# Substitutions in a nanobody against a bacterial OB-fold protein

The target was a bacterial protein containing an OB-fold domain, and the binder was a nanobody (VHH). The site lay across the target's β-strands, neighbouring loops and part of a helix, combining acidic side chains, exposed backbone and hydrophobic patches.

Target sequence: MKSFVLCLLLPLLHYQQPAYTIGEVMRKARQLHSDSTTVQITGYIIKKVGETDYMFEDKTAEIRVDIDPKFMPQRPVSDKEAVVIKALVQYEVNKPITLKVNQPVVNQ

Starting nanobody: QLQLVESGGGLVQAGGSLRLSCTASGSTYRMGWFRQGPGKEREFVAVISSSTGRTYYVDSVKGRFTISRDNAKNTLYLQMNSLKSEDTAVYYCAADTAWGNLNWYWGKGTRVTVSS

None of these nanobodies was made or assayed; all structures and outcomes are computed. Residues are numbered sequentially along each chain, not by an antibody scheme. Each design was built on and compared with the best one so far, called the parent.

## 1. S49M

The binder's S49 formed hydrogen bonds with the target's E57 and E62. With methionine in its place, predicted affinity fell, and the starting nanobody remained the parent. The complex could not be modelled reliably, so it is only a guess that the longer, nonpolar side chain fitted poorly beside the glutamates.

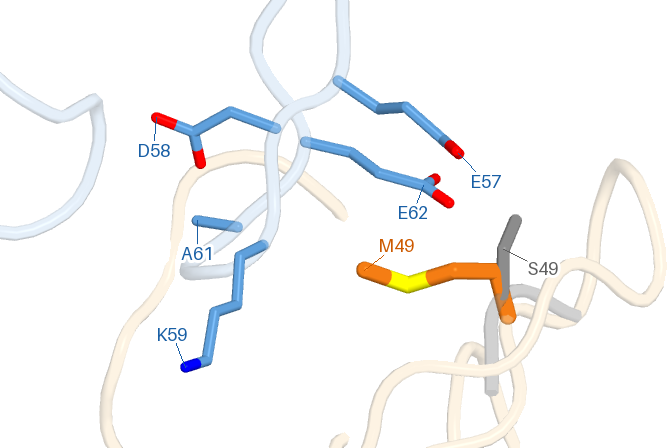
S49M near target E57 and E62, with the old side chain in gray, the new one in orange and target residues in blue. Here and below, any dashes link polar atoms that lie close in one sampled model; some don't hold up in repeat predictions, and the text doesn't count them.

## 2. W104R

Arginine replaced the binder's W104, which had no consistent contact with the target. The substitution was predicted to be advantageous, and this design became the parent.

R104 donated a hydrogen bond to the backbone of target T60, probably because its long, flexible side chain could reach that loop. Elsewhere, binder R30 gained a salt bridge to target E62, and binder L102 shifted from target G23 to R27.

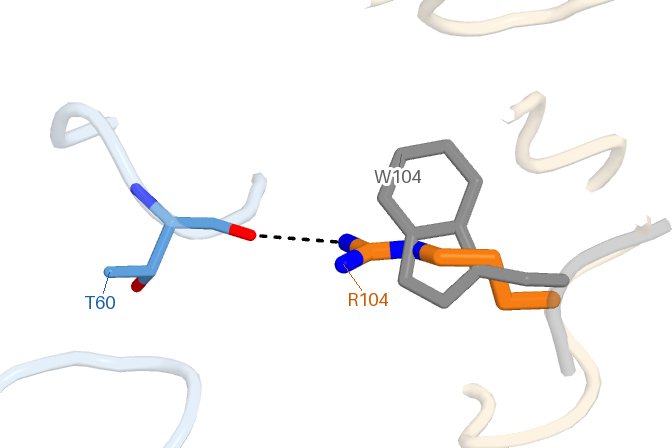
W104R beside target T60.

## 3. W99P

The binder's W99, here changed to proline, lay against target M55, I63, R64, P96 and T98. Predicted affinity rose, and P99 was carried forward.

Proline touched only M55 and E62 of the target. Binder L102 also reached target I97, while binder S49 lost its hydrogen bond to E62. The smaller footprint does not explain the gain, but proline restricts backbone motion and may have held the loop in a suitable shape.

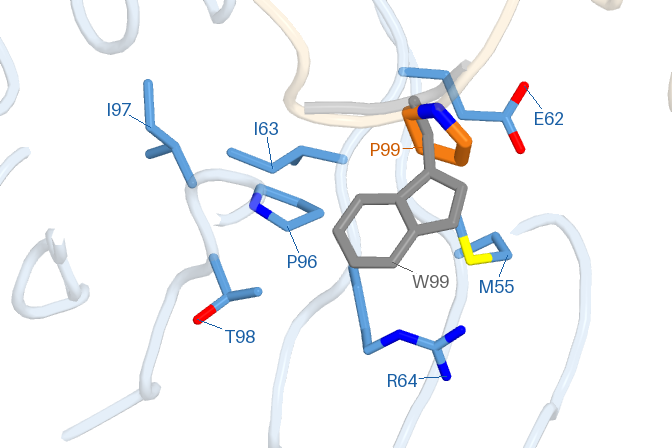
W99P among target M55, E62, I63, R64 and P96.

## 4. Y29N

In the parent, binder Y29 rested against target E62. Asparagine at this position raised predicted affinity and was kept. N29 formed a hydrogen bond with the same glutamate, suggesting that a compact amide suited the charged carboxylate better than an aromatic ring did.

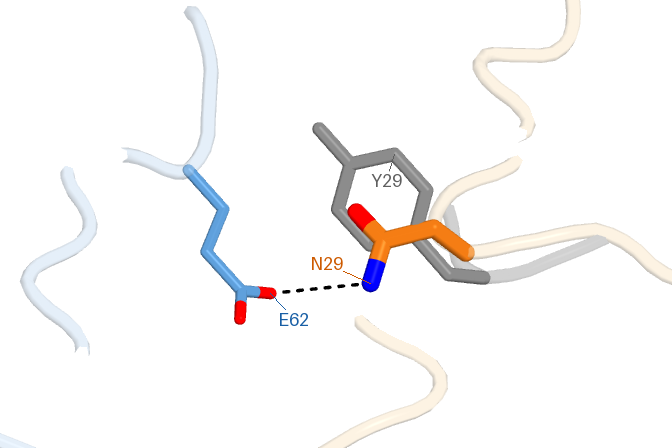
Y29N next to target E62.

## 5. R30L and P99A

Binder R30 formed a salt bridge with target E57, bonded to the backbone of D58, K59 and A61, and leaned on A61. Binder P99 touched target M55 and E62. Changing them to leucine and alanine was predicted to be severely damaging, and neither substitution was kept.

L30 lay against target A61 and E62, A99 met E62 and I63, and binder N29 lost its hydrogen bond. Losing arginine's polar network was a plausible cause, although this design could not separate the two substitutions.

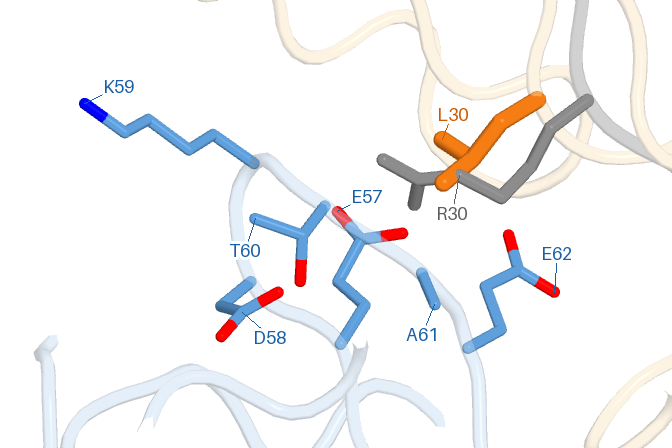
R30L along the target segment from E57 to E62.

## 6. S49K and R54K

Lysines replaced binder S49, which was hydrogen-bonded to target E57, and binder R54, which touched target Y44, formed a salt bridge with E57 and bonded to the D79 backbone. Predicted affinity fell sharply, leaving the parent in place.

No trustworthy model of the complex emerged to explain the result. Positive charge near an acidic patch was apparently not enough, perhaps because lysine also needs room.

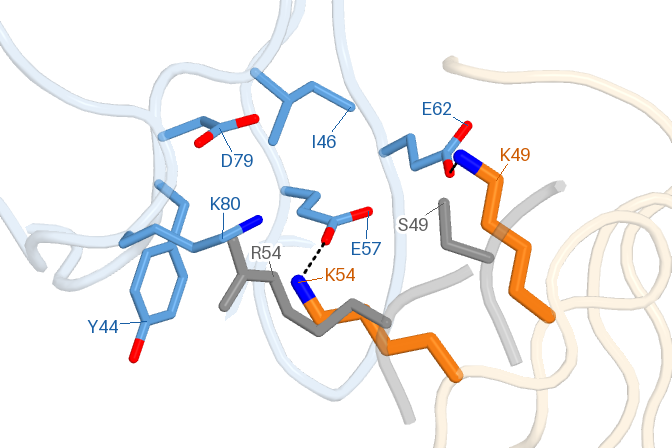
S49K and R54K near target Y44, E57, E62 and D79.

## 7. S49F

Binder S49, with its hydrogen bond to target E57, was next changed to phenylalanine. The result was a large drop in predicted affinity, so serine stayed.

The ring pressed against target E57, A61 and E62. Binder R30 lost its salt bridge to E57 and its bonds to the D58 and K59 backbone, bonding to the T60 backbone instead. Bulk at position 49 seems to have crowded this polar network, which would also fit the methionine and lysine designs.

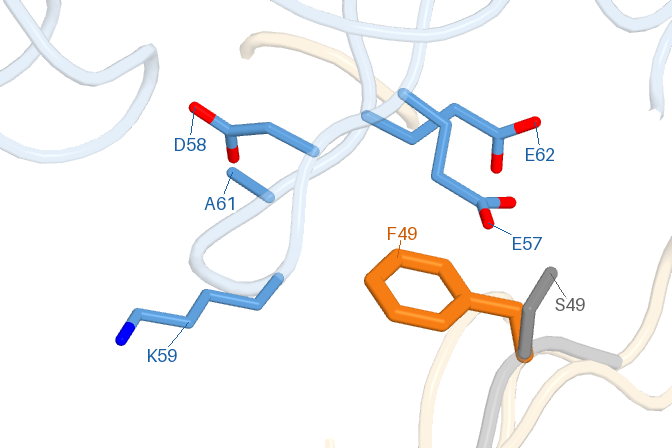
S49F with target E57, D58, K59, A61 and E62.

## 8. R54H

Histidine took the place of binder R54, which contacted target Y44, E57 and D79. The substitution was predicted to be tolerated, with no clear gain, and the parent was retained.

H54 still touched Y44 and formed a hydrogen bond with E57, but no longer reached D79. The salt bridge and backbone bond therefore appeared dispensable.

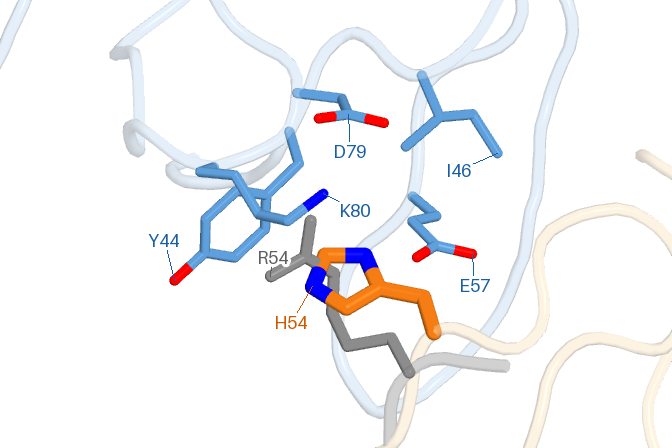
R54H near target Y44, E57 and D79.

## 9. G100W

The backbone of binder G100 was hydrogen-bonded to the backbone of target E62 and I97. Introducing tryptophan lowered predicted affinity greatly, and the design was set aside.

W100 touched target P96, but the backbone bonds were gone, and binder L102 lost contact with target M26 and I97. Glycine, having no side chain, probably allowed the two backbones to approach closely.

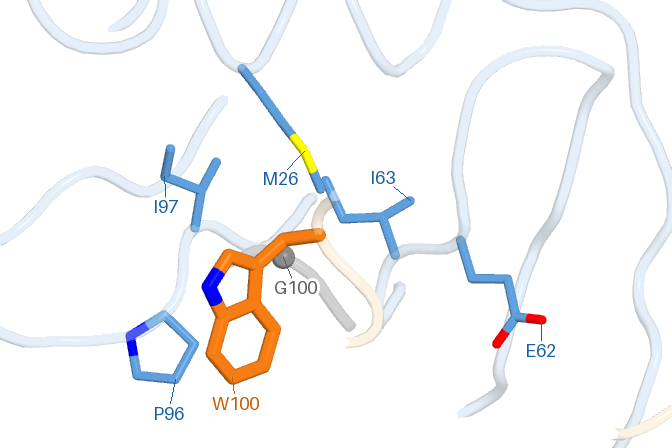
G100W among target M26, E62, P96 and I97.

## 10. S50I and N101H

Binder S50 had no lasting contact with the target, and binder N101 only grazed target M26. With isoleucine and histidine at these positions, predicted affinity rose, and both passed into the new parent.

H101 settled against target P96, whereas I50 still had no regular partner. Aromatic rings often sit well on proline, which may have helped, but an indirect contribution from I50 could not be excluded.

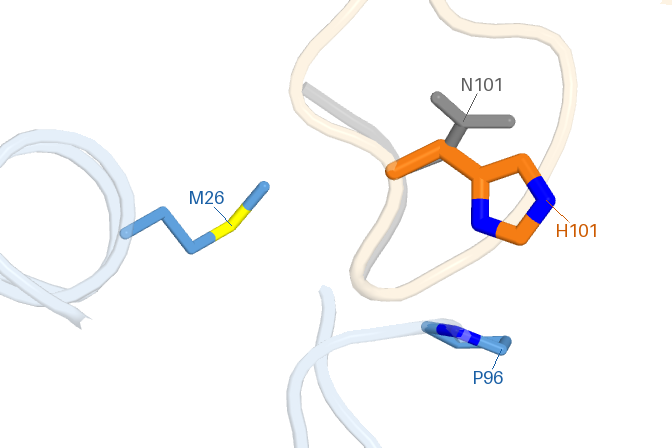
N101H with target M26 and P96.

## 11. R104Q

Glutamine replaced binder R104, the hydrogen-bond donor to the backbone of target T60. This was predicted to be highly damaging, and arginine was retained.

Q104 made no persistent contact, and binder H101 came away from target P96. Glutamine can also donate hydrogen bonds, but like the earlier tryptophan it presumably lacked the reach or charge needed here.

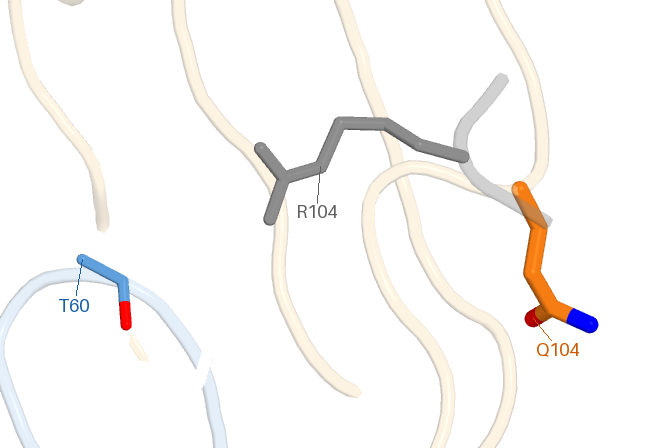
R104Q beside target T60.

## 12. S51M and L102V

Binder S51 just brushed target E62, while binder L102 sat against target M26, R27 and I97. Predicted affinity fell when they became methionine and valine, and the parent stood.

M51 reached target I46 and K47, and V102 kept only M26. Either the added bulk at 51 or the reduced coverage at 102 could have been responsible, judging from this design alone.

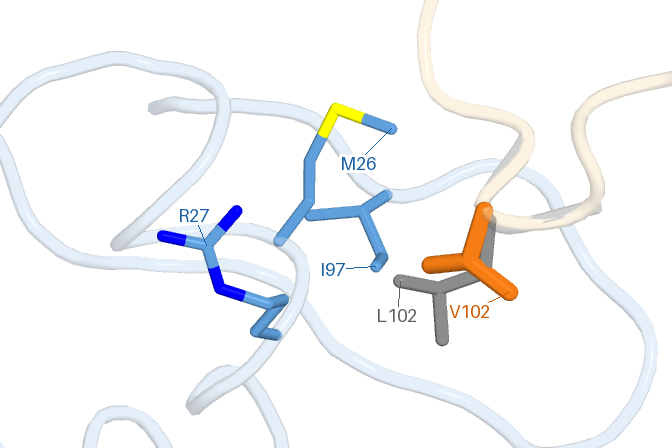
L102V with target M26, R27 and I97.

## 13. R54K

Binder R54, still engaging target Y44, E57 and D79, was changed to lysine on its own. Predicted affinity was essentially unchanged, and the parent kept arginine.

K54 held only the Y44 contact. Binder F44 and V47 now touched target K59, and binder Y56 touched E57, possibly compensating. This tolerance pointed to S49K as the likelier problem in design 6, though the parent had since changed.

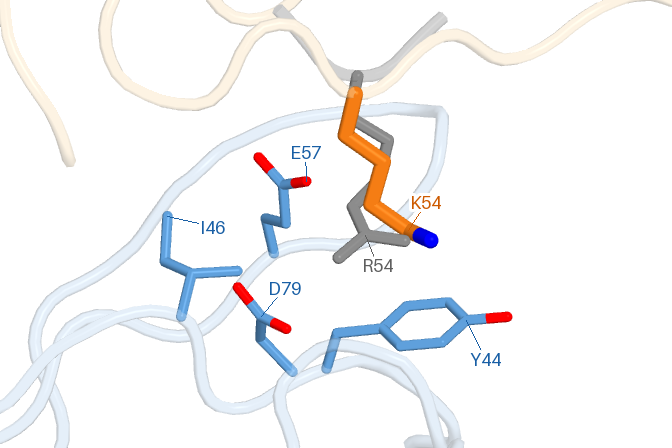
R54K near target Y44, I46, E57 and D79.

## 14. R30L

Binder R30 paired with target E57, bonded to the D58 and K59 backbone and touched A61. Leucine, now as a single substitution, sent predicted affinity steeply down and was not adopted.

L30 retained just the A61 contact, and binder N29 again lost its bond to target E62. A hydrocarbon side chain offers neither charge nor hydrogen-bond donors, which probably explains this loss and could account for design 5 too.

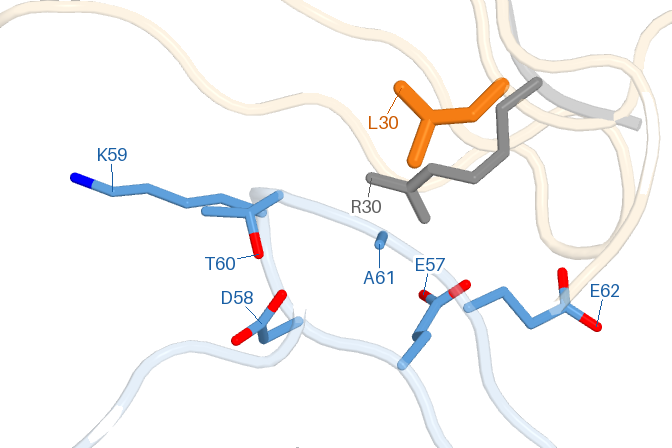
R30L with target E57, D58, K59 and A61.

## 15. L102V

Valine alone replaced binder L102, which covered target M26, R27 and I97. The change was predicted to be tolerated, but it did not displace the parent.

V102 touched only M26, so the other contacts seemed to add little. The decline in design 12 thus more likely came from S51M or from the combination.

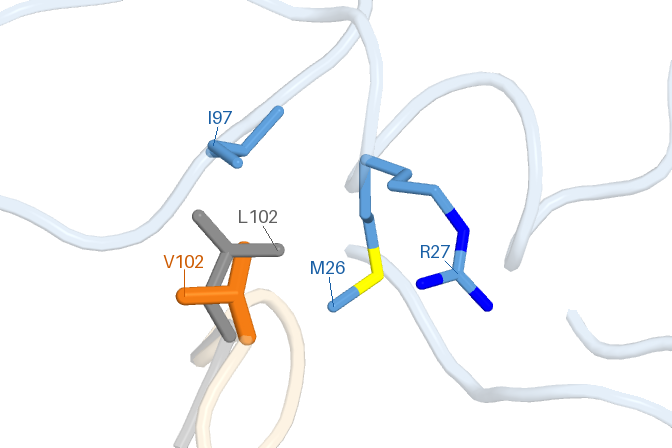
L102V beside target M26, R27 and I97.

## 16. N29H and H101S

Binder N29 was hydrogen-bonded to target E62, and binder H101 rested on target P96. Exchanging them for histidine and serine was predicted to be damaging, so both were left as they were in the parent.

H29 kept the bond to E62 and also lay against it, while S101 lost P96 and scarcely reached target M26. The missing ring at 101, the larger residue at 29, or both may have mattered.

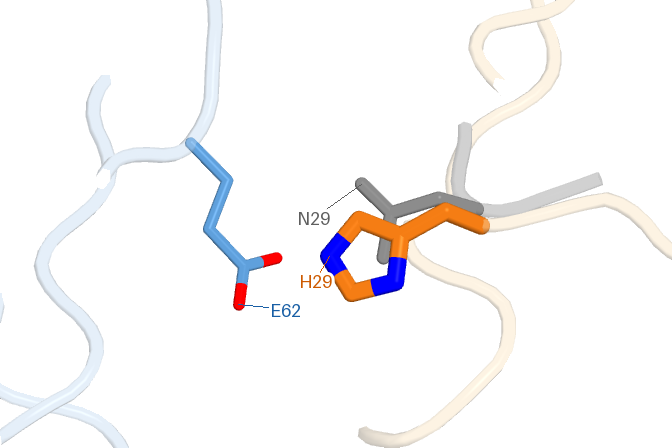
N29H next to target E62.

## 17. N29Y

Binder N29, the hydrogen-bond partner of target E62, was returned to tyrosine. Predicted affinity declined, and asparagine stayed. Y29 touched E62 without bonding to it, mirroring design 4 and supporting a preference for a small polar side chain here.

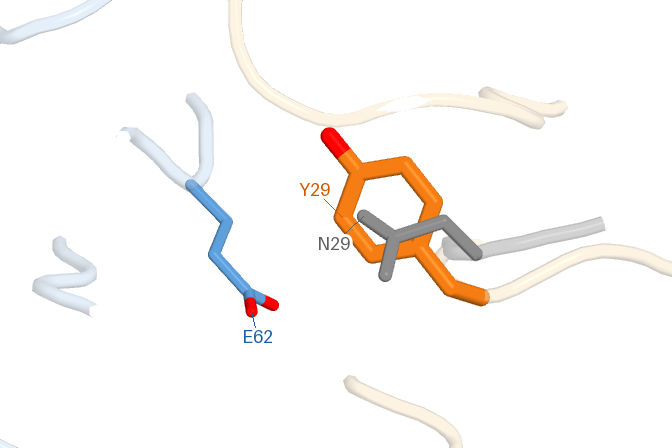
N29Y next to target E62.

## 18. G100L

Leucine replaced binder G100, whose backbone paired with that of target E62 and I97. A large fall in predicted affinity followed, and glycine was retained.

L100 made only glancing contact with target P96 and I97, the backbone bonds disappeared, and binder P99 left target M55. As with tryptophan, the side chain probably held the chains apart.

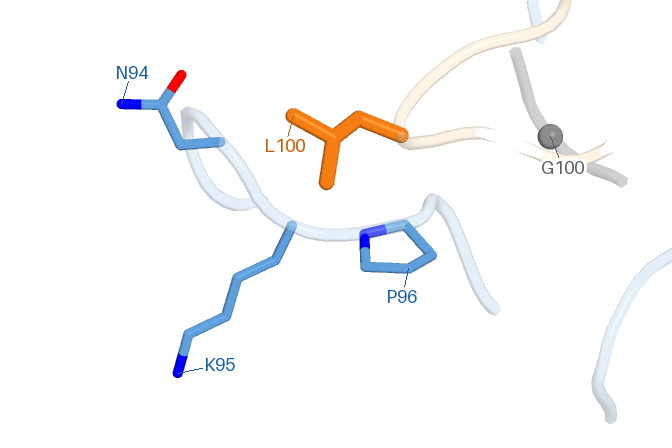
G100L near target N94, K95 and P96, with the old binder laid onto the new pose.

## 19. L102Y

Binder L102, lying against target M26, R27 and I97, was changed to tyrosine. The substitution was predicted to be damaging and was not carried forward.

Y102 kept M26 and R27 but lost I97. Valine had also lost I97 without a clear penalty, so tyrosine's size or polar hydroxyl was the more likely cause.

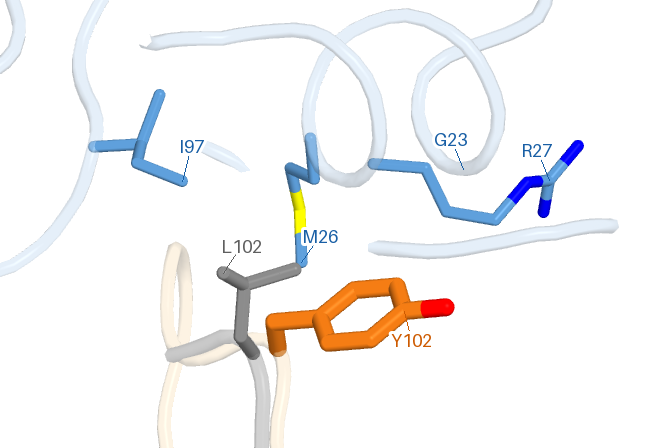
L102Y among target G23, M26, R27 and I97.

## The final nanobody and the target's preferences

Design 10 was the best overall. It carried Y29N, S50I, W99P, N101H and W104R, its predicted affinity was far above that of the start, and its interface was modelled with confidence.

Final nanobody: QLQLVESGGGLVQAGGSLRLSCTASGSTNRMGWFRQGPGKEREFVAVISISTGRTYYVDSVKGRFTISRDNAKNTLYLQMNSLKSEDTAVYYCAADTAPGHLNRYWGKGTRVTVSS

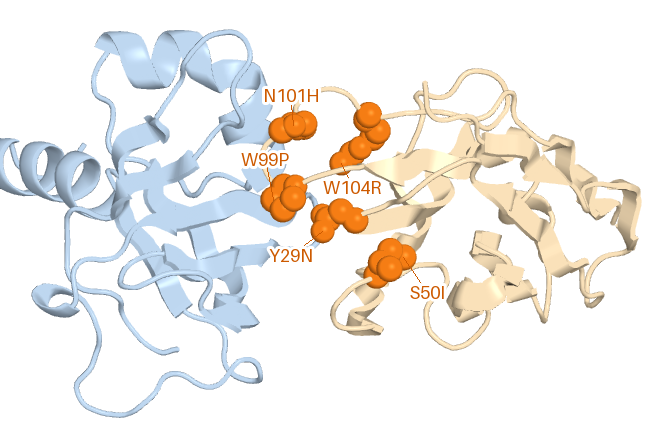
The whole final complex, with the target in pale blue, the binder in pale orange and the side chains that differ from the start as orange spheres.

The predictions favored a binder that offered hydrogen-bond donors to the target segment from E57 to E62. Arginine at binder position 30 engaged E57 and the adjacent backbone, arginine at 104 reached the T60 backbone, and asparagine at 29 bonded to E62. Glycine at binder position 100 allowed backbone pairing with target E62 and I97.

Around that glycine, they favored proline over tryptophan at 99 and a modest aliphatic side chain, leucine or valine, at 102 against target M26. Histidine at 101 met target P96, although it was never varied alone. Binder position 54 was permissive, accepting arginine, histidine or lysine against target Y44.

The predictions argued against bulky residues at binder positions 49 and 100, tyrosine at 29 or 102, and giving up the arginine at either 30 or 104.